How does a binder grip a greasy patch that has acids and polar loops all around it? That is the problem posed by our target, a PPPDE domain-containing protein from Aspergillaceae. One helix presents valine, isoleucine and methionine beside aspartate and glutamate, so covering its hydrophobic face also means accommodating groups that want water or hydrogen bonds.

Here is the target: MPTKAYIAVYIGDPVDFTKYRHTALFFEFPSYSLLMHITGAQGFFEFQKQEDYDPRNSRKLASLIKVDDISDSFTPTSIESIVSTTPIRNGRADRDWNCHNWVGEALNRLIEAGSLEFSKREAAVDKMIDICMEARHEE

And here is the nanobody we start from: QVQLVESGGGLVQAGDSLRLSCAASGRIVSRLGMGWFRQAPGKERERVASINPSGSSTDYADSVKGRFTISRDNAKRTLYLQMNTLKPEDTAVYYCAARFQSSYFYWGQGTQVTVSS

Structure prediction before any mutation:
Amino acid sequence: MPTKAYIAVYIGDPVDFTKYRHTALFFEFPSYSLLMHITGAQGFFEFQKQEDYDPRNSRKLASLIKVDDISDSFTPTSIESIVSTTPIRNGRADRDWNCHNWVGEALNRLIEAGSLEFSKREAAVDKMIDICMEARHEE
Amino acid sequence: QVQLVESGGGLVQAGDSLRLSCAASGRIVSRLGMGWFRQAPGKERERVASINPSGSSTDYADSVKGRFTISRDNAKRTLYLQMNTLKPEDTAVYYCAARFQSSYFYWGQGTQVTVSS
């Protein structure tokens, strides 16, 4: 049974502006599910994970974007290890870096491991950005 | 899907002008910021110029201020870089890029600019 990989896009808080929308990676393994993302303020991002959490049950979910299926030759532990070790950029030179970058970089690391196709990652990230931009832009 | 294709590179002599174009496609491209980057052999890729989605705000690396002009035509979905008074140190592969918020998520394949003395 392959792993199903998704990007979860959440509506903005405190106001649903594009700049406040949040993204996470969601994996459905055969026996459990896993949400992984970074949370916090600029310069203070931290990795978070939630086992057996389903974004579809959240009233804050804007969209759940299918990325691809990952072969079951890649174990849940190997996928978690690749994603959770994706570098977090909290330096003063990284003031523009955020959760969307982290999601994109984690997907690149899955490609480098051979578990994900480049074209699938590109399509999913494009959709992620499109969904984020459906929110109101601050004037 | 956003796709970016650069054109207009070539071999020129110091002091010449050259205009690069980037054909952009995709439904959201007019709402993205854009920029030009360059990479010389053995060096890190560096930002040359950037422009906001509407075209009303631009920014330049110090090394090109006064010589290069970034502009965009959203009706044609095209980004431009006018490069005047070219120097041998401007020799590089030039990349078109598009950004969401502050991060560049889309990149072209590059066009070579070579400035001989």

Nothing here is measured in a lab: every structure and every outcome is a computed prediction. Numbering runs sequentially along each chain, with no antibody scheme.

At the start, the binder's CDR1 loop gathers Ile28, Arg31 and Leu32 around target Met133. In CDR3, Phe100, Phe105 and Tyr106 lie against target Ile129, while binder residues 101 to 103 reach the target's Asp96, Asn98 and Asn101. Each mutant is built on, and compared with, the best design so far, which I call the baseline.

## Mutant 1: Gly33Ala/Ser103Leu

If you make Gly33Ala/Ser103Leu in this binder, predicted binding goes up. Binder Ser103 gives up its hydrogen bond to target Asn101, and the leucine only grazes the surface. But binder Ser102 now hydrogen-bonds to that asparagine, and Phe105 gains contact with target Glu122. Position 33 has no steady contact before or after. The benefit may be indirect, and we cannot credit either swap alone. Both enter the baseline.

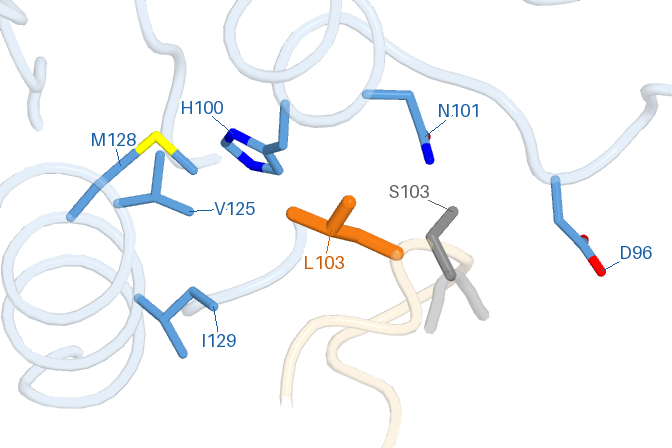
Ser103Leu, with the old side chain in gray, the new one in orange, and target residues including Asn101, Val125 and Ile129 in blue. These views use one predicted model apiece and draw its polar contacts as dashes; some don't hold up in repeat predictions, and the text doesn't count them.

## Mutant 2: Arg27Lys/Arg31Gly

The complex bearing Arg27Lys/Arg31Gly is predicted to be far looser than with the baseline. In the baseline, binder Arg27 forms a salt bridge with target Asp130, and Arg31 rests on target Met133 and hydrogen-bonds to its backbone. The mutant cannot be placed reliably. Lysine keeps a charge whereas glycine removes a whole side chain, so I suspect position 31. We keep neither swap.

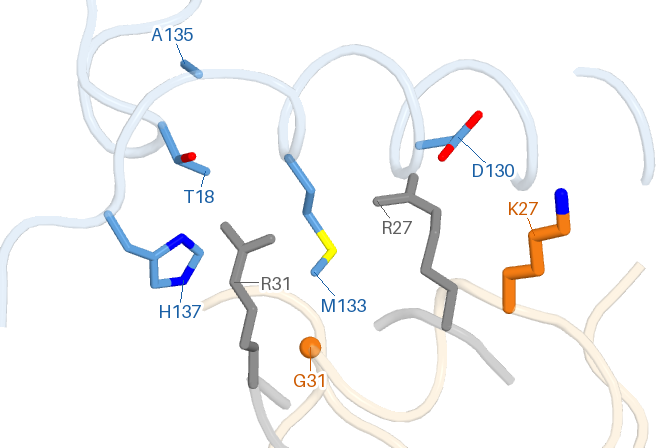
Arg27Lys/Arg31Gly near target Asp130, Met133 and His137.

## Mutant 3: Ile28Tyr

Once Ile28Tyr is made, the modelled interaction is strengthened. The isoleucine touches target Met133; the tyrosine covers Glu134 too, and its broader ring plausibly suits this end of the helix. Binder Arg31 gains a hydrogen bond to target Thr18, and the backbone of binder Gln1 gains one to target Asp126. The salt bridge from binder Arg27 disappears, so it seems dispensable. Tyr28 joins the baseline.

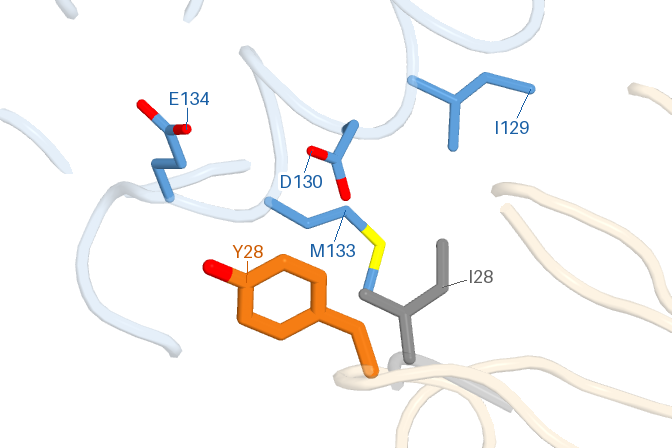
Ile28Tyr beside target Asp130, Met133 and Glu134.

## Mutant 4: Arg31Lys/Ser102Tyr

Carrying Arg31Lys/Ser102Tyr, the nanobody is expected to be a much weaker binder. Lysine shortens the side chain that reaches target Thr18, Met133 and His137. Tyrosine replaces a small serine that hydrogen-bonds to target Asn101 and the Asp96 backbone. With no trustworthy new arrangement to inspect, either could be responsible, and the baseline stands.

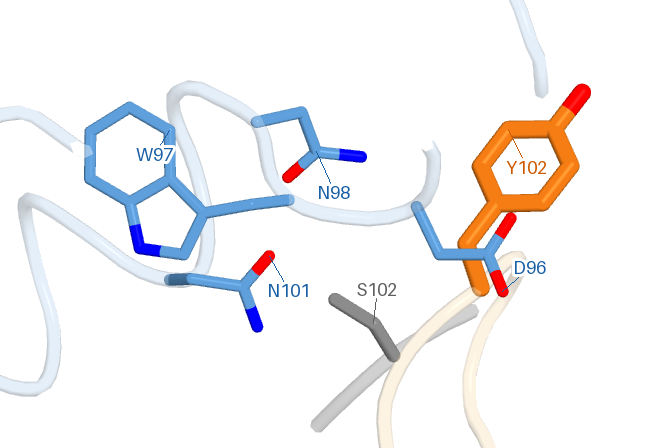
Ser102Tyr with target Asp96, Trp97, Asn98 and Asn101.

## Mutant 5: Ser102Tyr

Following Ser102Tyr alone, the binder is predicted to bind far more weakly. The serine's hydrogen bonds vanish, and the tyrosine merely brushes target Asp94, Asp96, Trp97 and Asn101. Binder Phe100 also loses touch with target Thr18. I infer that CDR3, as it currently stands, cannot seat the larger ring. The serine stays.

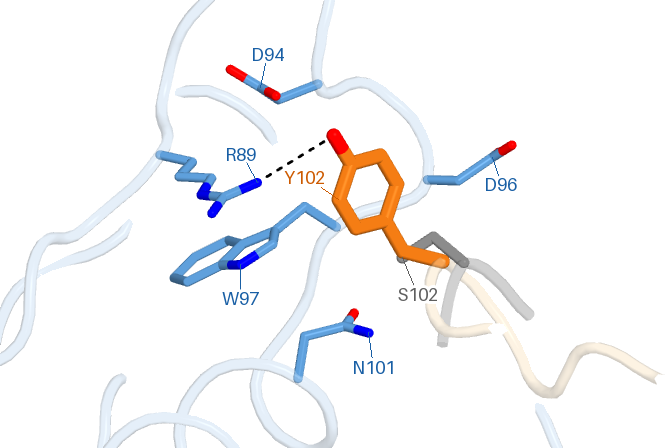
Ser102Tyr among target Asp94, Asp96, Trp97 and Asn101.

## Mutant 6: Phe100Trp/Tyr106Asp

For the Phe100Trp/Tyr106Asp mutant, computed binding deteriorates sharply. Binder Phe100 normally nestles among target Thr18, His100, Ile129, Cys132 and Met133, while Tyr106 hydrogen-bonds to target Asp126. No dependable complex emerges after the swaps. Tryptophan may be too bulky, and aspartate would put one acid against another. Both are dropped.

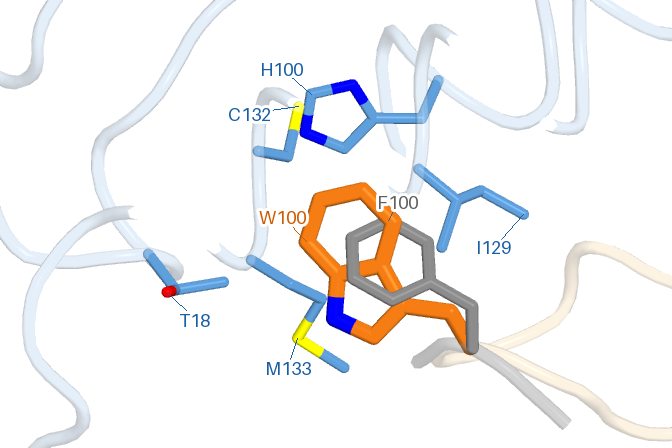
Phe100Trp amid target Thr18, His100, Ile129, Cys132 and Met133.

## Mutant 7: Arg31Glu/Ser102Ala

Make Arg31Glu/Ser102Ala, and predicted binding goes down a long way. At binder position 31, a glutamate side chain cannot donate arginine's hydrogen bond to the backbone of target Met133. At 102, alanine removes the hydroxyl facing target Asp96 and Asn101. Either loss could matter, but the mutant's placement is too uncertain to tell, and we keep the baseline.

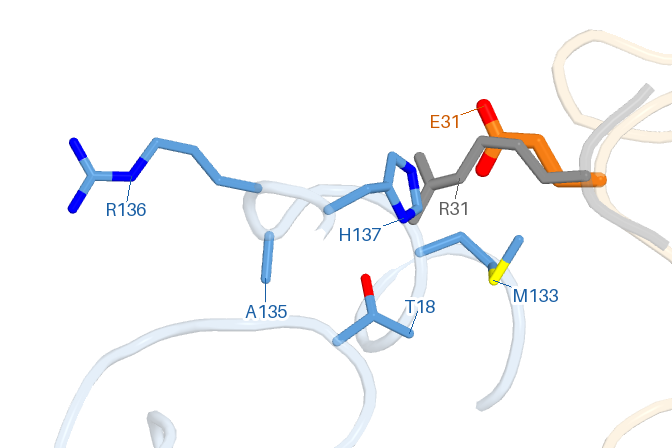
Arg31Glu near target Thr18, Met133 and His137.

## Mutant 8: Gln101Arg/Ser102Asp

With Gln101Arg/Ser102Asp, the modelled complex is likely looser than the baseline's. Yet salt bridges appear: binder Arg101 and Arg99 pair with target Asp96, and binder Asp102 with target Arg89. Against that, the hydrogen bonds to target Asn98 and Asn101 go, and the new aspartate sits near the like charge of target Asp94. Perhaps the ion pairs cannot repay those costs. We leave both swaps behind.

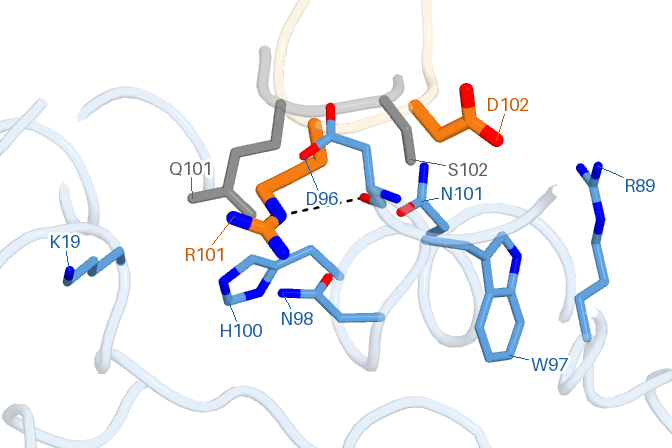
Gln101Arg/Ser102Asp with target Arg89, Asp96, Asn98 and Asn101.

## Mutant 9: Tyr28Lys/Phe100Ser

Once Tyr28Lys/Phe100Ser is made, the predicted interaction is severely undermined. Both original rings lie against target Met133, and without them the binder finds no convincing position. A charged lysine and a tiny serine probably cover that hydrophobic surface poorly, though we cannot divide the blame. Neither is retained.

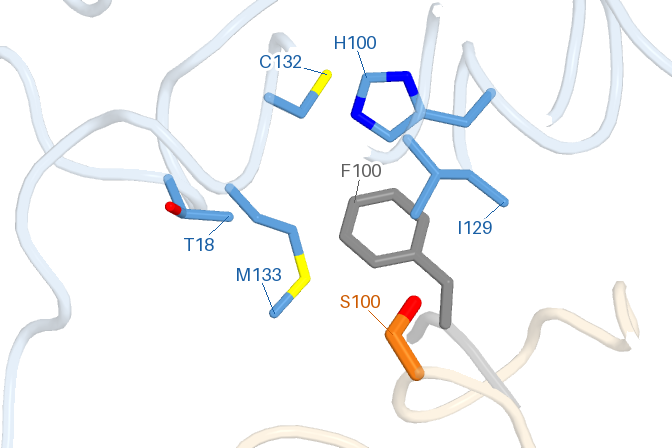
Phe100Ser, laid onto the baseline's pose, with target His100, Ile129 and Met133.

## Mutant 10: Ser102Gly/Phe105Leu

Carrying Ser102Gly/Phe105Leu, the design is computed to be a far weaker binder. In the baseline, binder Phe105 spans target Glu122, Val125, Asp126 and Ile129. Leucine offers less surface there, while glycine removes the serine's hydroxyl and may loosen the loop. These remain inferences, since the new geometry is unresolved. The baseline holds.

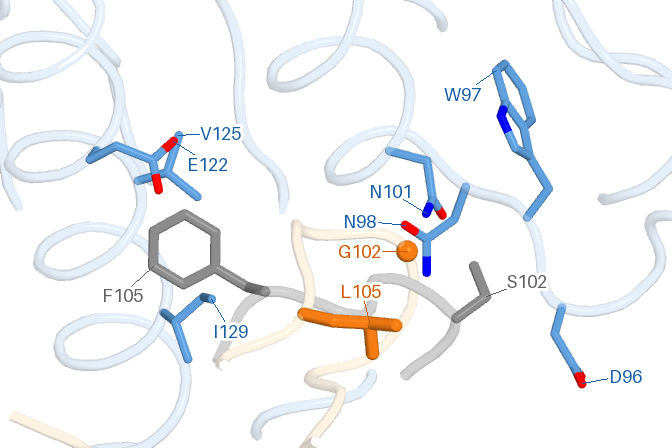
Ser102Gly/Phe105Leu, overlaid on the baseline's pose, near target Asp96, Asn101, Val125 and Ile129.

## Mutant 11: Tyr28Ile/Arg31Lys

Following Tyr28Ile/Arg31Lys, the nanobody is expected to bind much more weakly, so both swaps are set aside. Its contacts cannot be assigned with confidence. Restoring isoleucine undoes an earlier gain, but notice that this is simply mutant 1 plus Arg31Lys, and mutant 1 has a defined interface. That suggests lysine's charge is no substitute for arginine's reach and flat hydrogen-bonding group beside target Met133.

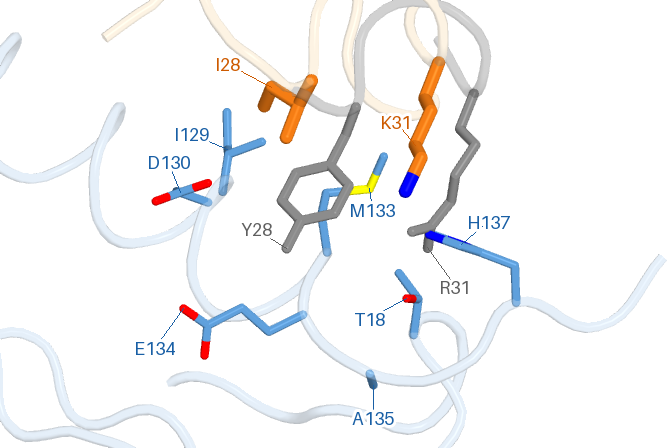
Tyr28Ile/Arg31Lys around target Thr18, Met133, Glu134 and His137.

## Mutant 12: Ser102Tyr/Phe105His

For the Ser102Tyr/Phe105His mutant, predicted binding improves. Binder His105 keeps the phenylalanine's contacts along the helix and adds hydrogen bonding to the target backbone at Glu122 and Asp126. Binder Tyr102 now lies against target Asp96, Trp97 and Asn98, with its own backbone bonded to target Asn101.

Compare mutant 5, where the same tyrosine does badly. The only difference is His105, which may position CDR3 so that the tyrosine fits. We have not seen the histidine alone, and the pair enters the baseline together.

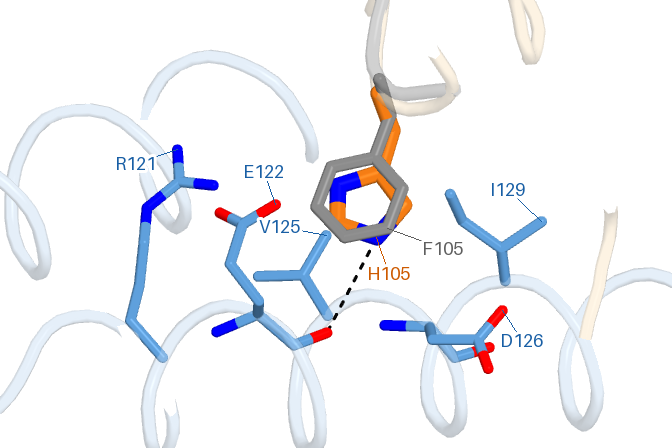
Phe105His against target Glu122, Val125, Asp126 and Ile129.

## Mutant 13: Gln101Thr/Tyr102Phe

If you make Gln101Thr/Tyr102Phe, computed binding drops steeply. In the baseline, binder Gln101 hydrogen-bonds to target Asn98 and His100, which the shorter threonine may fail to reach. Phenylalanine keeps the neighbouring ring but strips its hydroxyl beside a polar target loop. There is no reliable structure to separate these ideas, and we take neither swap.

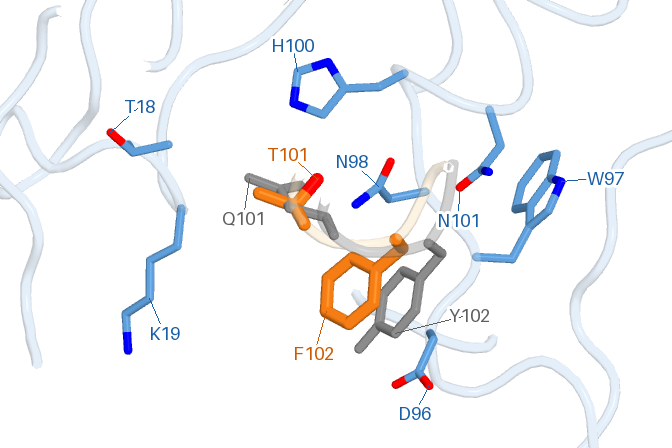
Gln101Thr/Tyr102Phe beside target Asp96, Trp97, Asn98 and His100.

## Mutant 14: Arg31Lys/His105Leu

The complex bearing Arg31Lys/His105Leu is predicted to be much looser. Binder Lys31 keeps its hold on target Met133 and His137 but loses the hydrogen bond to Thr18. Binder Leu105 touches only target Ile129. Further along CDR3, Gln101 loses its bond to target His100, and Tyr102 lets go of target Asn98 and Asn101. That fits the idea that His105 steadies the loop, although the lysine may contribute. The baseline is unchanged.

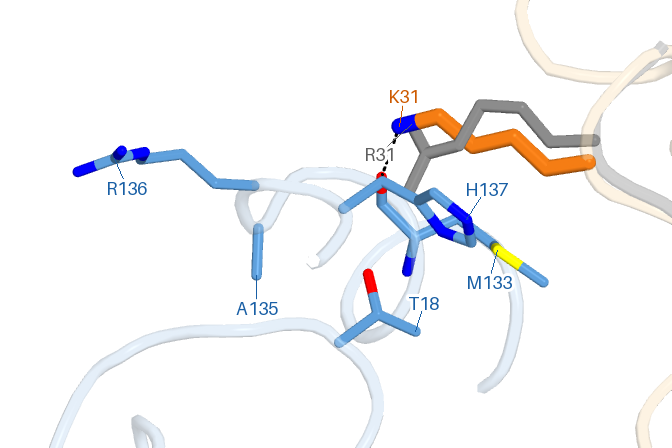
Arg31Lys with target Thr18, Met133 and His137.

## Mutant 15: Leu32Val/Tyr102Trp

Once Leu32Val/Tyr102Trp is made, the modelled interaction is greatly weakened. Valine shortens a binder side chain that rests on target Met133, and tryptophan may not fit where tyrosine meets target Asp96, Trp97 and Asn98. The docking is too doubtful to confirm either explanation. We discard the pair.

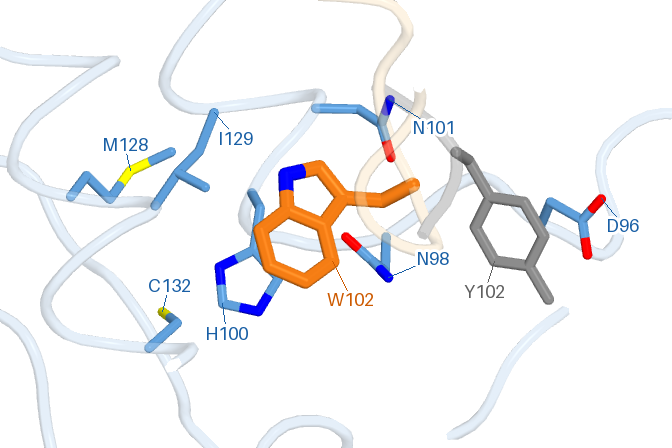
Tyr102Trp with target Asp96, Asn98, His100 and Asn101.

## Mutant 16: Arg31Lys/Gln101Leu

Carrying Arg31Lys/Gln101Leu, the binder is predicted to be far weaker than the baseline. Leucine's side chain cannot make glutamine's hydrogen bonds to target Asn98 and His100, and lysine may again miss target Thr18. No clear binding mode emerges to show which matters more, and neither swap goes forward.

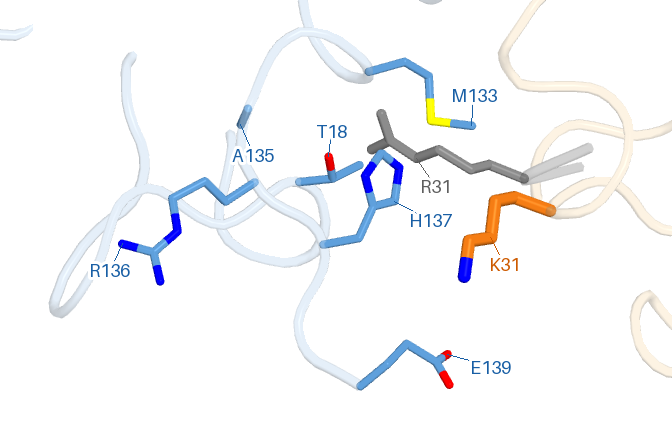
Arg31Lys near target Thr18, Met133, Arg136 and His137.

## Mutant 17: Tyr102Arg/Leu103Pro

Following Tyr102Arg/Leu103Pro, the design is expected to bind much more weakly. Arginine replaces the ring lying on target Asp96, Trp97 and Asn98. Binder Leu103 hardly meets the target, but proline restricts the backbone and could displace its neighbours. Without a credible complex this is conjecture, and we stay with the baseline.

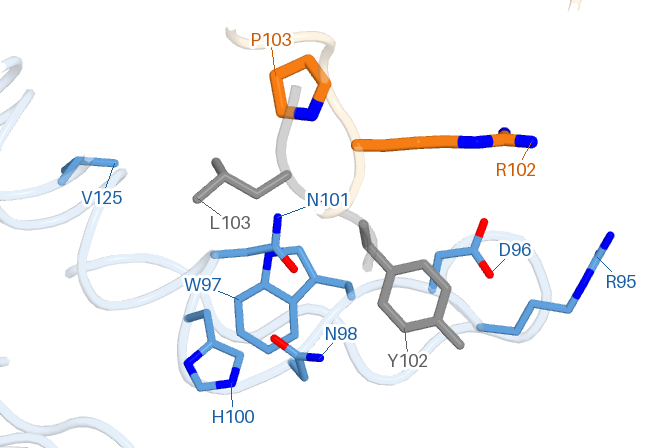
Tyr102Arg/Leu103Pro beside target Asp96, Trp97, Asn101 and Val125.

## Mutant 18: Arg31Lys/Phe100Leu

For the Arg31Lys/Phe100Leu mutant, predicted binding deteriorates badly. Both original binder residues touch target Thr18 and Met133, so the swaps may weaken the same region, with leucine filling less space than the ring. The mutant has no well-defined position on the target, and neither swap is kept.

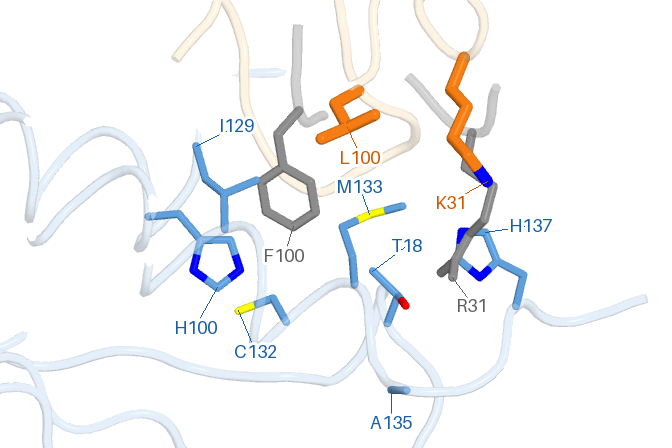
Arg31Lys/Phe100Leu around target Thr18, His100, Cys132 and Met133.

## The design and its lessons

The best design is mutant 12, which carries Ile28Tyr/Gly33Ala/Ser102Tyr/Ser103Leu/Phe105His. It is predicted to bind far better than the start, with a confidently modelled interface.

Here is its sequence: QVQLVESGGGLVQAGDSLRLSCAASGRYVSRLAMGWFRQAPGKERERVASINPSGSSTDYADSVKGRFTISRDNAKRTLYLQMNTLKPEDTAVYYCAARFQYLYHYWGQGTQVTVSS

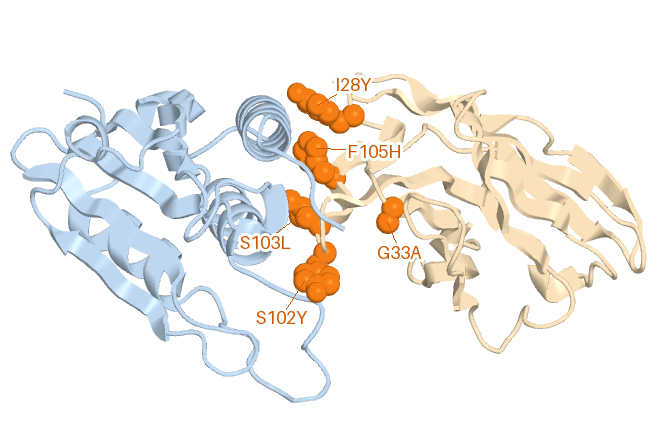
The whole final complex, with the target pale blue, the binder pale orange and side chains that differ from the start as orange spheres.

So what does this target want? The predictions favor broad cover over its Ile129 and Met133, supplied by binder Tyr28, Leu32, Phe100 and Tyr106. Around that cover they favor well-placed hydrogen bonds: binder Arg31 to target Thr18 and the Met133 backbone, Gln101 to target Asn98 and His100, and Tyr106 to target Asp126. At binder position 105 they favor histidine, a ring that both covers the helix and bonds to it, paired with tyrosine at 102. With phenylalanine at 105, serine is the better partner.

They disfavor mutants that replace Arg31, even with lysine, that resize Phe100, that put leucine at 105, or that trade CDR3's neutral hydrogen bonds for charges. Most of those warnings come from paired swaps, so hold the individual verdicts loosely, and judge each CDR3 side chain together with its neighbours.